# Mutating a nanobody against a bacterial response regulatory domain

Target, a bacterial response regulatory domain-containing protein: MNNKSVLICEDDEGIIDIAQIVLSDKGYSVICLVNSYNIYSVIEAKKPDLLILDLWISGTSGEEITRTLKADSTKKHIPVIIMSAHKNGPAIAREAGAEGFLRKPFDINELEEIVEQFL

Starting nanobody (both chains are numbered sequentially): QVQLQESGGGLVQAGSSLRLACAATGSIFKNAIMGWYRQAPGKQRGMVAIIKAGGSTDYADSVKGRFTISRDNAKNTVYLQMNSLKPEDTATYYCHARYFSFEGWTNKKLEYWGQGTQVTVSS

Predicted complex (target, then binder):
């Protein structure tokens, strides 16, 4: 059993369902949030090894969450992958300090491979 | 443009140690899977060791316990410490980087290879 955990913050239940299946099959523990209102307390409690954040979701944006985590000396080590369908997403992700970006739509193998890059 | 430059190869006697280094240019090093591959004459290039951006490692069975891969993100450098070298470790050793690019609207995996450094282990 893999001891690594992935937190995904995404409001599309189809994307969440696929991510849970794919990443759990690889042995990861998957923590799912459909909004970001409680994300900092969840990160503190669950201590995920990787974050996958939708850029625009109810609550704090993935951009601001990323900037906040990368400014925190105790959490900046956690890799962040930004997920978005917006053409400006890659630039926003880079400027916020995210380690990766996954455009939507994406194939199952693309999700597996980008997570494997970090874990 | 990513460029990879290996160093540290040479001729050594069996039982000796060598440390290879691979210096990478470009800003993507810390987020890439880095690795060492080797190719002996007449053989296909094969994985020796990889290190993921988060620090997890994997090794070929033939080198497990003798070789250690590590990375220094501040120096954009990946290392291969090779202990207890054997004549069958003789090969050209190549540095390899693999990552998803997001310098554009793409979900594309990119990879880069170094030019290689020769390691020769005499009996």
């Amino acid at each position: 059993m893999n001891n690594k955990s992935v937190l995904i913050c995404e409001d599309d239940e189809g994307i969440i369902d696929i991510a849970q299946i794919v990443l759990s099959d690889k042995g990861y523990s998957v923590i799912c949030l459909v909004n970001s209102y409680n994300i900092y307390s969840v990160i503190e409690a669950k201590k995920p090894d990787l974050l996958i954040l939708d850029l625009w979701i109810s609550g704090t944006s993935g951009e601001e969450i990323t900037r906040t985590l990368k400014a925190d000396s105790t959490k900046k080590h956690i890799p962040v992958i930004i997920m978005s369908a917006h053409k400006n997403g890659p630039a926003i992700a880079r400027e916020a300090g995210a380690e990766g970006f996954l455009r939507k739509p994406f194939d199952i193998n693309e999700l597996e491979e980008i997570v494997e890059q970090f874990l | 443009q990513v460029q990879l430059q290996e160093s540290g190869g040479g001729l050594v006697q069996a039982g000796s140690s060598l440390r290879l280094a691979c210096a990478a240019t470009g800003s993507i090093f810390k987020n890439a899977i880095m690795g060492w591959y080797r190719q002996a004459p007449g053989k296909q290039r094969g994985m020796v060791a990889i290190i993921k951006a988060g620090g997890s490692t994997d090794y070929a069975d033939s080198v497990k316990g003798r070789f250690t891969i590590s990375r220094d993100n501040a120096k954009n450098t990946v290392y291969l410490q090779m202990n207890s070298l054997k004549p069958e470790d003789t090969a050209t050793y190549y540095c390899h980087a693999r990552y998803f690019s997001f310098e554009g609207w793409t979900n594309k995996k990119l990879e880069y290879w170094g030019q290689g450094t020769q390691v020769t282990v005499s009996s």

None of these binders was made or tested; all structures and binding effects are predictions.

1. What is the net effect of changing binder Lys52 to Arg and Phe100 to Ile? A predicted gain in binding. In CDR2, Arg52 still lies against target Glu116 and Leu119 and adds a hydrogen bond to the Glu116 backbone. In CDR3, the smaller Ile100 leaves target Glu110 but keeps Glu113, Ile114 and Gln117. Neighbouring hydrogen bonds rearrange, and binder Arg98 gains a salt bridge to target Glu116. Either mutation could be responsible, and this mutant becomes the template.

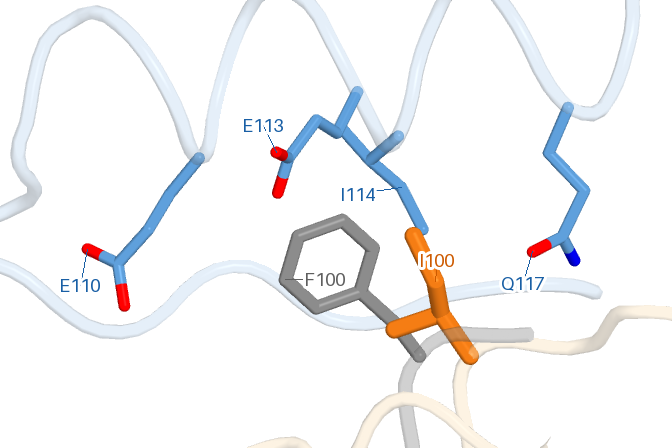
Phe100 to Ile, with the old side chain gray, the new one orange, and target Glu110, Glu113, Ile114 and Gln117 blue. These views use one predicted model apiece and draw its polar contacts as dashes; the text follows the consensus of the predictions, so the two can differ.

2. Keep, cut or indifferent: binder Asn31 to Ser with Trp105 to Asp? Cut; predicted binding worsens. Trp105 in CDR3 spreads across target Ala85, His86, Lys87, Pro90, Phe101 and Arg103, whereas Asp offers only a backbone hydrogen bond to Arg103. Ser31 in CDR1 also loses touch with target Glu99 and Phe118. Both smaller side chains probably bury less surface.

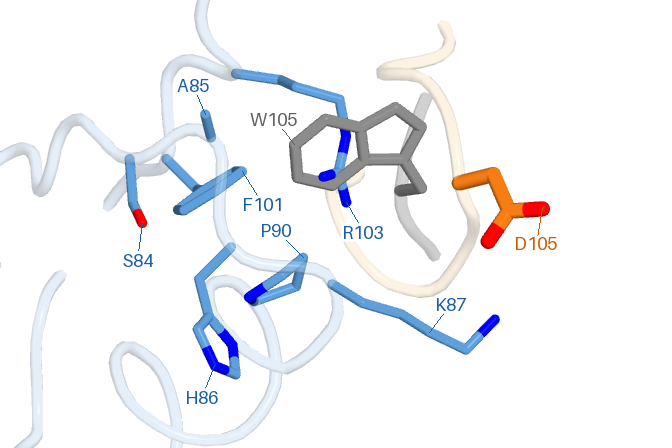
Trp105 to Asp, near target Ala85, His86, Lys87, Pro90, Phe101 and Arg103.

3. Tighter or looser after binder Asn31 to Phe and Gly54 to Tyr? Much looser, by prediction. Phe31 preserves the asparagine's contacts. Tyr54 in CDR2 reaches target Pro79 and Phe118 but forfeits glycine's backbone hydrogen bond to Phe118, while binder Arg52 and Ala53 lose their bonds to the target backbone. The bulky ring may push the loop away.

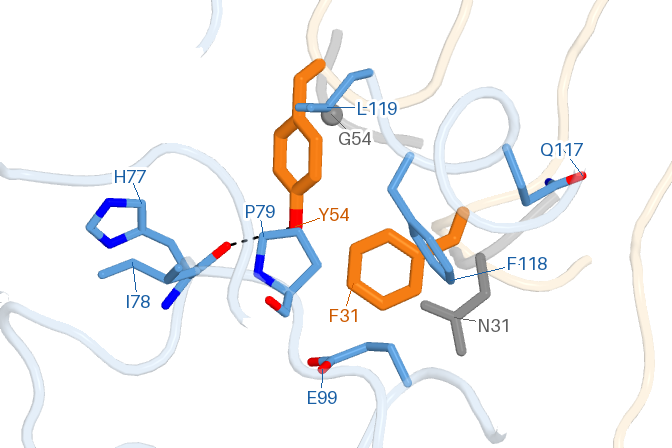
Asn31 to Phe and Gly54 to Tyr, near target Pro79, Glu99 and Phe118.

4. If we changed Asn31 to Asp and Arg52 to Tyr, should the binder improve? No, expect a steep decline. In the template, Asn31 touches target Glu99 and Arg52 touches target Glu116. The mutant cannot be placed reliably, so its contacts are unknown, but adding negative charge and removing positive charge plausibly suits these acidic neighbours poorly.

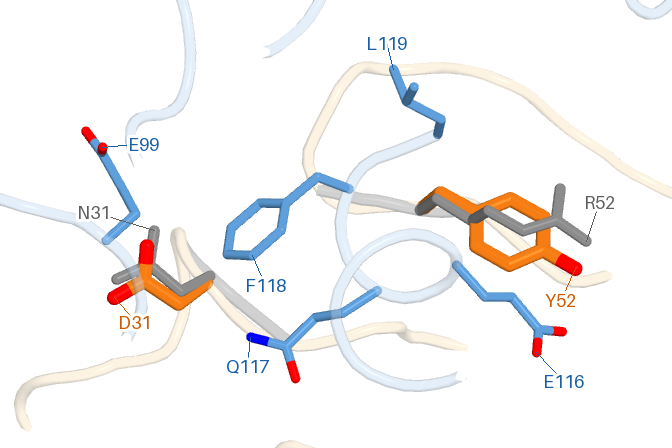
Arg52 to Tyr and Asn31 to Asp, laid onto the earlier design's pose, near target Glu99 and Glu116.

5. What is the net effect of binder Gly54 to Ser and Phe102 to Pro? A large predicted loss. Phe102 in CDR3 normally nestles among target Pro90, Ala93, Arg94 and Glu99 through Phe101, its backbone bonded to Arg94. Proline removes the aromatic ring and constrains the loop, which may matter, though no dependable complex emerges and Ser54 could contribute.

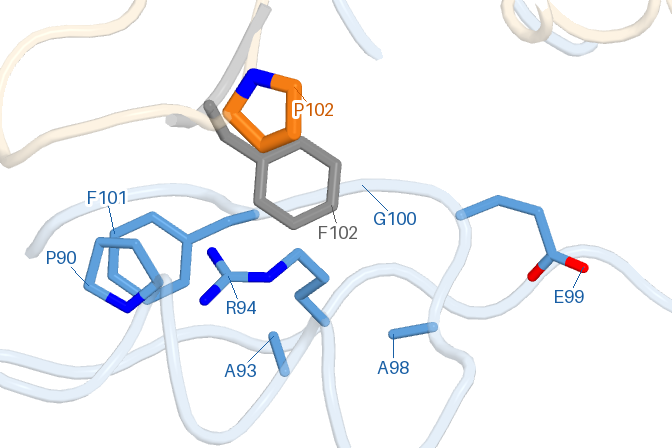
Phe102 to Pro, near target Pro90, Ala93, Arg94 and Phe101.

6. What is your call on binder Gly104 to Ala with Asn107 to Asp: keep, cut or indifferent? Cut; modelled binding weakens. Like glycine, Ala104 only grazes target Pro90 and Arg94. Further along CDR3, Asp107 gives up a hydrogen bond to the target Phe101 backbone and puts negative charge near target Glu110, a likely source of repulsion.

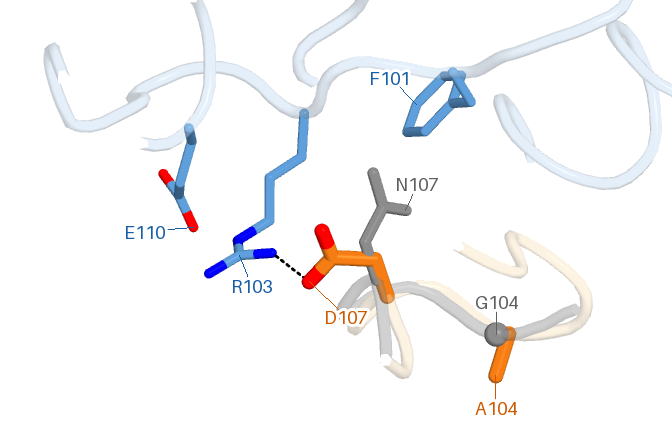
Asn107 to Asp and Gly104 to Ala, near target Phe101, Arg103 and Glu110.

7. Is binding tighter or looser after binder Ile33 to Val and Tyr99 to Lys? Tighter, as computed. Val33 in CDR1 rests against target Gln117 just as isoleucine does, and position 99 in CDR3 hardly reaches that residue with either side chain. These contacts do not explain the gain. Both mutations join the template.

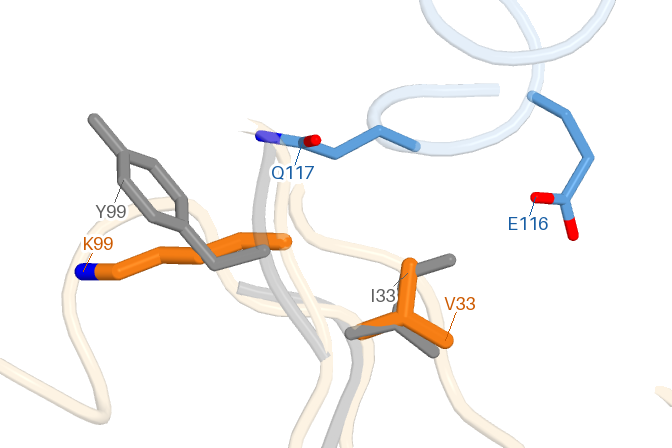
Ile33 to Val and Tyr99 to Lys, near target Glu116 and Gln117.

8. Should we expect a better binder from Arg52 to Leu and Glu103 to Asp? No, expect a much weaker one. In the template, Arg52 forms a salt bridge with target Glu116, as does CDR3's Glu103 with target Arg94. Leucine has no charge and aspartate has less reach, so both pairings may suffer, but the mutant's position is too uncertain to confirm this.

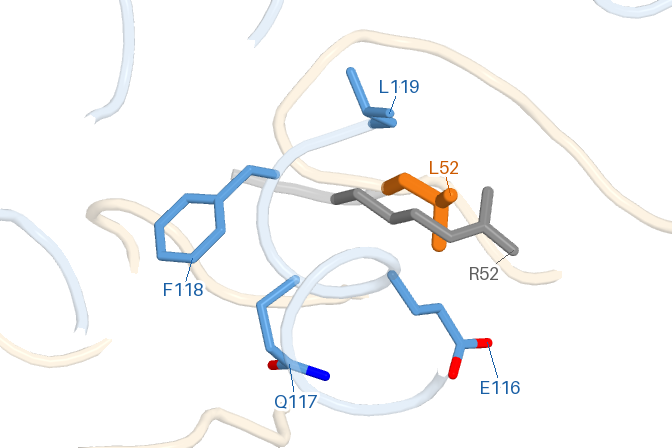
Arg52 to Leu, near target Glu116 through Leu119.

9. On balance, what do binder Arg98 to Phe and Phe102 to Leu do? They bring a predicted loss. Phe98 in CDR3 drops the salt bridge to target Glu116 and finds no lasting partner. Leu102 keeps target Arg94, Gly100 and Phe101 but misses Pro90, Ala93 and Glu99, suggesting it underfills the site. New contacts from binder Asn107 apparently do not compensate.

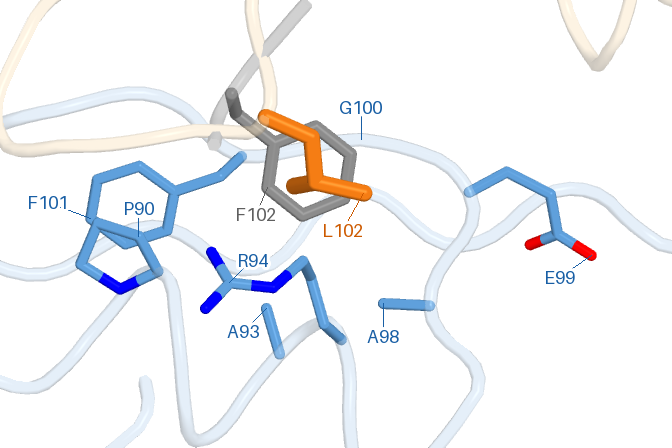
Phe102 to Leu, near target Pro90, Ala93, Arg94 and Phe101.

10. Keep, cut or indifferent: binder Ser56 to Trp with Asn107 to Tyr? Keep; predicted binding improves. Each position trades a hydrogen bond to the target backbone for side-chain packing. Trp56 in CDR2 meets target Lys4 and Leu119, while Tyr107 leans on target Glu110 and hydrogen-bonds to Glu113. Together they seem to outweigh the loss of binder Glu103's salt bridge and the closeness of binder Arg52 to the similarly charged target Lys4. Both enter the template.

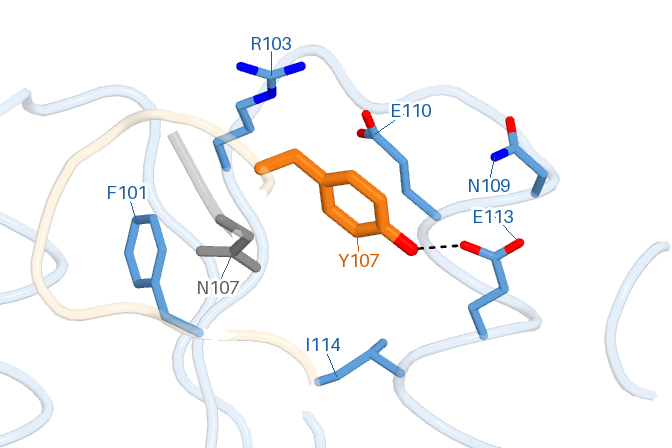
Asn107 to Tyr, near target Phe101, Glu110 and Glu113.

11. Tighter or looser after binder Ala53 to Glu and Lys99 to Asn? Far looser, in the prediction. Ala53 tucks against target Phe118 and pairs backbones with Gln117. Glu53 barely reaches either, and binder Gly54 loses its backbone bond too. A long, charged side chain probably fits badly here, and a new hydrogen bond from Asn99 to target Gln117 does not rescue the mutant.

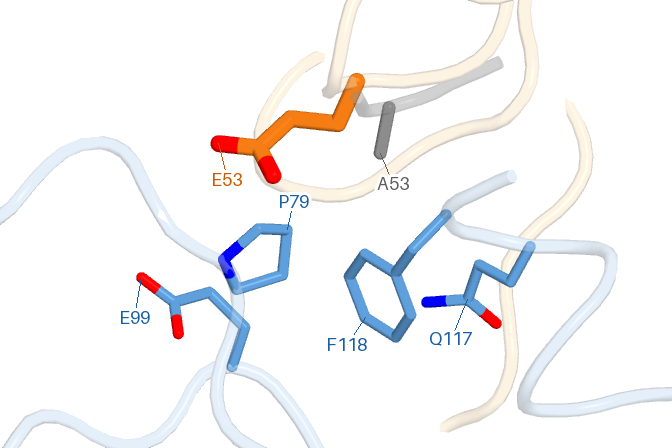
Ala53 to Glu, near target Pro79, Glu99, Gln117 and Phe118.

12. If we introduced Arg52 to Ser and Gly104 to Leu, should the binder improve? No, expect a sharp drop. Serine is probably too short to replace arginine across target Glu116, Phe118 and Leu119, and leucine may restrict CDR3 where glycine allows flexibility. Without a trustworthy bound structure, both explanations remain tentative.

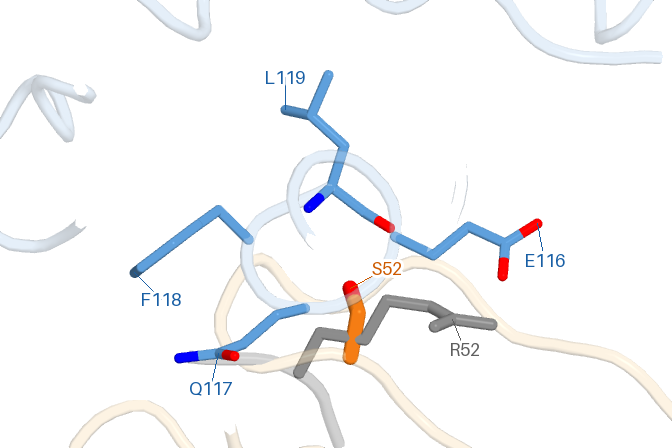
Arg52 to Ser, near target Glu116 through Leu119.

13. What is the net effect of binder Gly54 to Ser and Tyr107 to Gly? A computed loss in binding. Ser54 keeps the backbone pairing with target Phe118 and adds a side-chain hydrogen bond there. Gly107 abandons target Glu110 and Glu113, making the missing tyrosine the likelier cause.

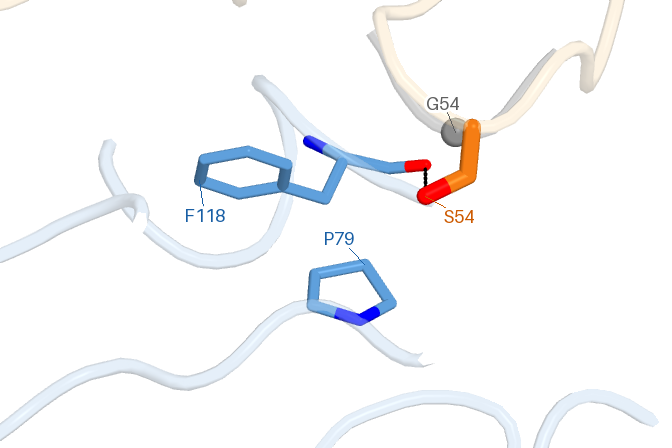
Gly54 to Ser, near target Pro79 and Phe118.

14. Would you keep, cut or be indifferent to binder Ala53 to Val with Trp105 to Asp? Cut; predicted binding worsens greatly. Val53 retains alanine's contacts, but Asp105 only brushes target Pro90 and Arg103, and binder Glu103 loses its backbone bond to target Arg94. As in mutant 2, losing tryptophan's broad face looks costly, although neither mutant isolates it.

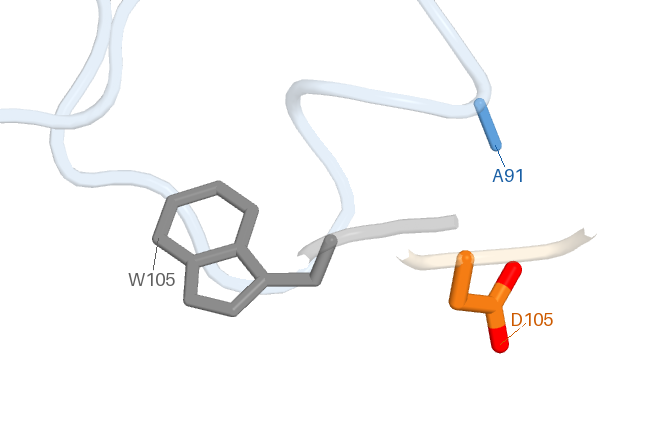
Trp105 to Asp, with the old binder laid onto the new pose and target Ala91 drawn.

15. Tighter or looser with binder Asn31 to Arg and Ile100 to Trp? Much looser, as modelled. Trp100 gains contact with target Glu110 and a hydrogen bond to Glu113, while Arg31 leaves target Glu99. The binder shifts, taking Val33 off target Gln117 and breaking Arg52's bond to the target Glu116 backbone. The larger residues may not fit the template's arrangement.

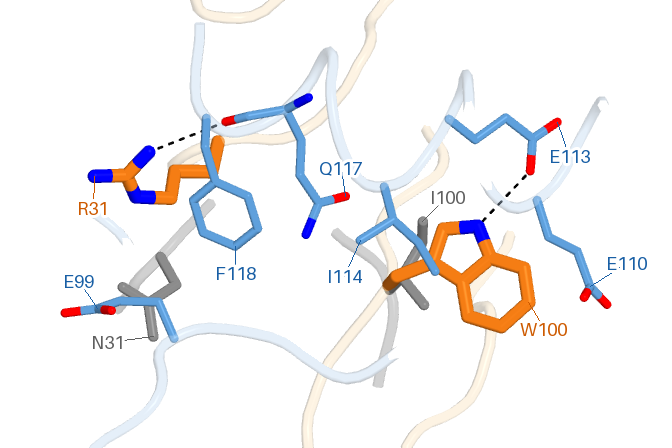
Ile100 to Trp and Asn31 to Arg, near target Glu99, Glu110, Glu113 and Gln117.

16. Should Ala53 to Thr and Tyr107 to Leu improve the binder? No, expect a large decline. Thr53 keeps alanine's contacts and adds a hydrogen bond to the target Gln117 backbone. Leu107 touches target Phe101 in place of Glu110 and Glu113. Losing tyrosine's ring and hydroxyl plausibly hurts, but the contacts do not account for so large a drop.

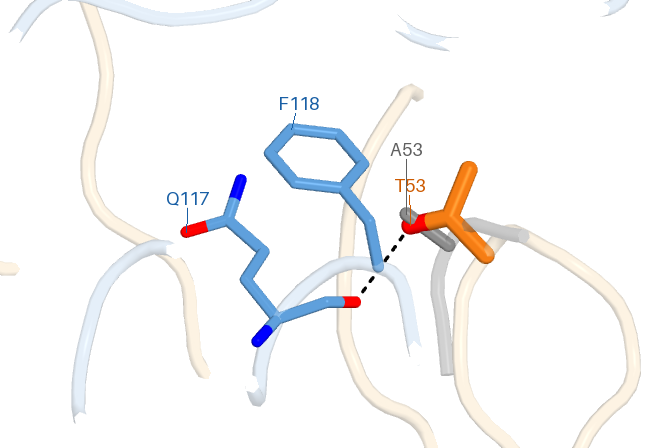
Ala53 to Thr, near target Gln117 and Phe118.

17. What net change follows binder Arg52 to His and Tyr107 to Gln? A predicted loss. His52 preserves arginine's packing and backbone bond without the like-charge approach to target Lys4. Gln107, like leucine, moves onto target Phe101 and off Glu110 and Glu113, again suggesting that tyrosine's contacts matter.

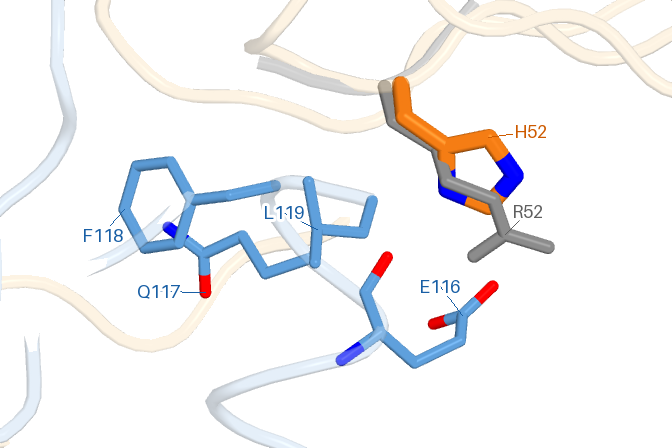
Arg52 to His, near target Glu116 through Leu119.

18. Keep, cut or indifferent: binder Asn31 to Lys with Trp56 to Glu? Cut; computed binding falls sharply. The template sets Asn31 against target Glu99 and Phe118, and Trp56 against target Lys4 and Leu119. The new charges look complementary, yet no reliable binding arrangement appears. Shape and packing may count for more here than charge.

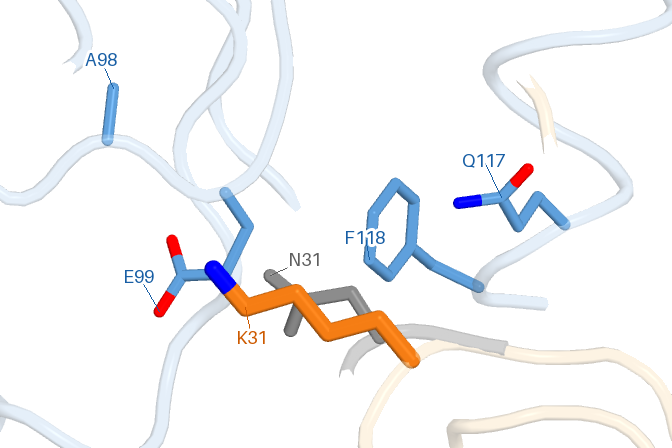
Asn31 to Lys, near target Ala98, Glu99, Gln117 and Phe118.

The best design is mutant 10, predicted to bind far better than the starting nanobody, with a confidently modelled interface. It carries Ile33 to Val, Lys52 to Arg, Ser56 to Trp, Tyr99 to Lys, Phe100 to Ile and Asn107 to Tyr.

Its sequence: QVQLQESGGGLVQAGSSLRLACAATGSIFKNAVMGWYRQAPGKQRGMVAIIRAGGWTDYADSVKGRFTISRDNAKNTVYLQMNSLKPEDTATYYCHARKISFEGWTYKKLEYWGQGTQVTVSS

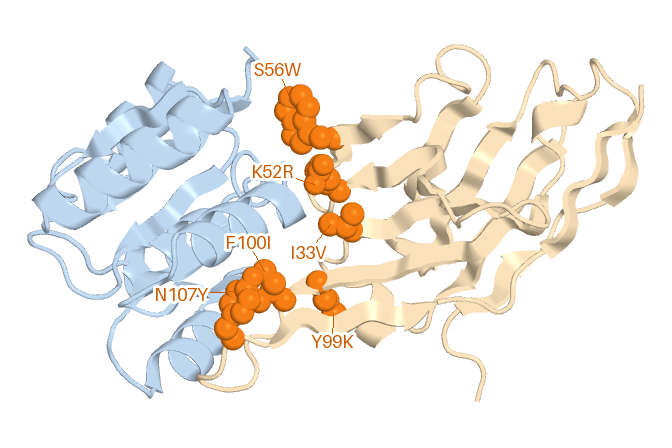
The final complex, target pale blue and binder pale orange, with side chains that differ from the start as orange spheres.

What does this target want from a binder? Because the mutations come in pairs, preferences at single positions are inferences. In CDR3, the predictions favor aromatic side chains: Phe102 beside target Ala93 and Arg94, Trp105 across target Ala85 to Lys87 and Phe101, and Tyr107 against target Glu110 and Glu113. Compact, hydrophobic Ile100 covers target Ile114, and binder Lys109 pairs with target Glu113.

At the target's C-terminal end, the predictions favor a long Arg52 reaching target Glu116, a broad Trp56 on target Leu119, and small Ala53 and Gly54 pairing backbones with target Gln117 and Phe118, supported by binder Asn31 and Val33. They argue against crowding binder positions 53 and 54, replacing Asn31 or Arg52, putting acidic residues at 105 or 107, and giving up the aromatic rings at 56, 102, 105 and 107.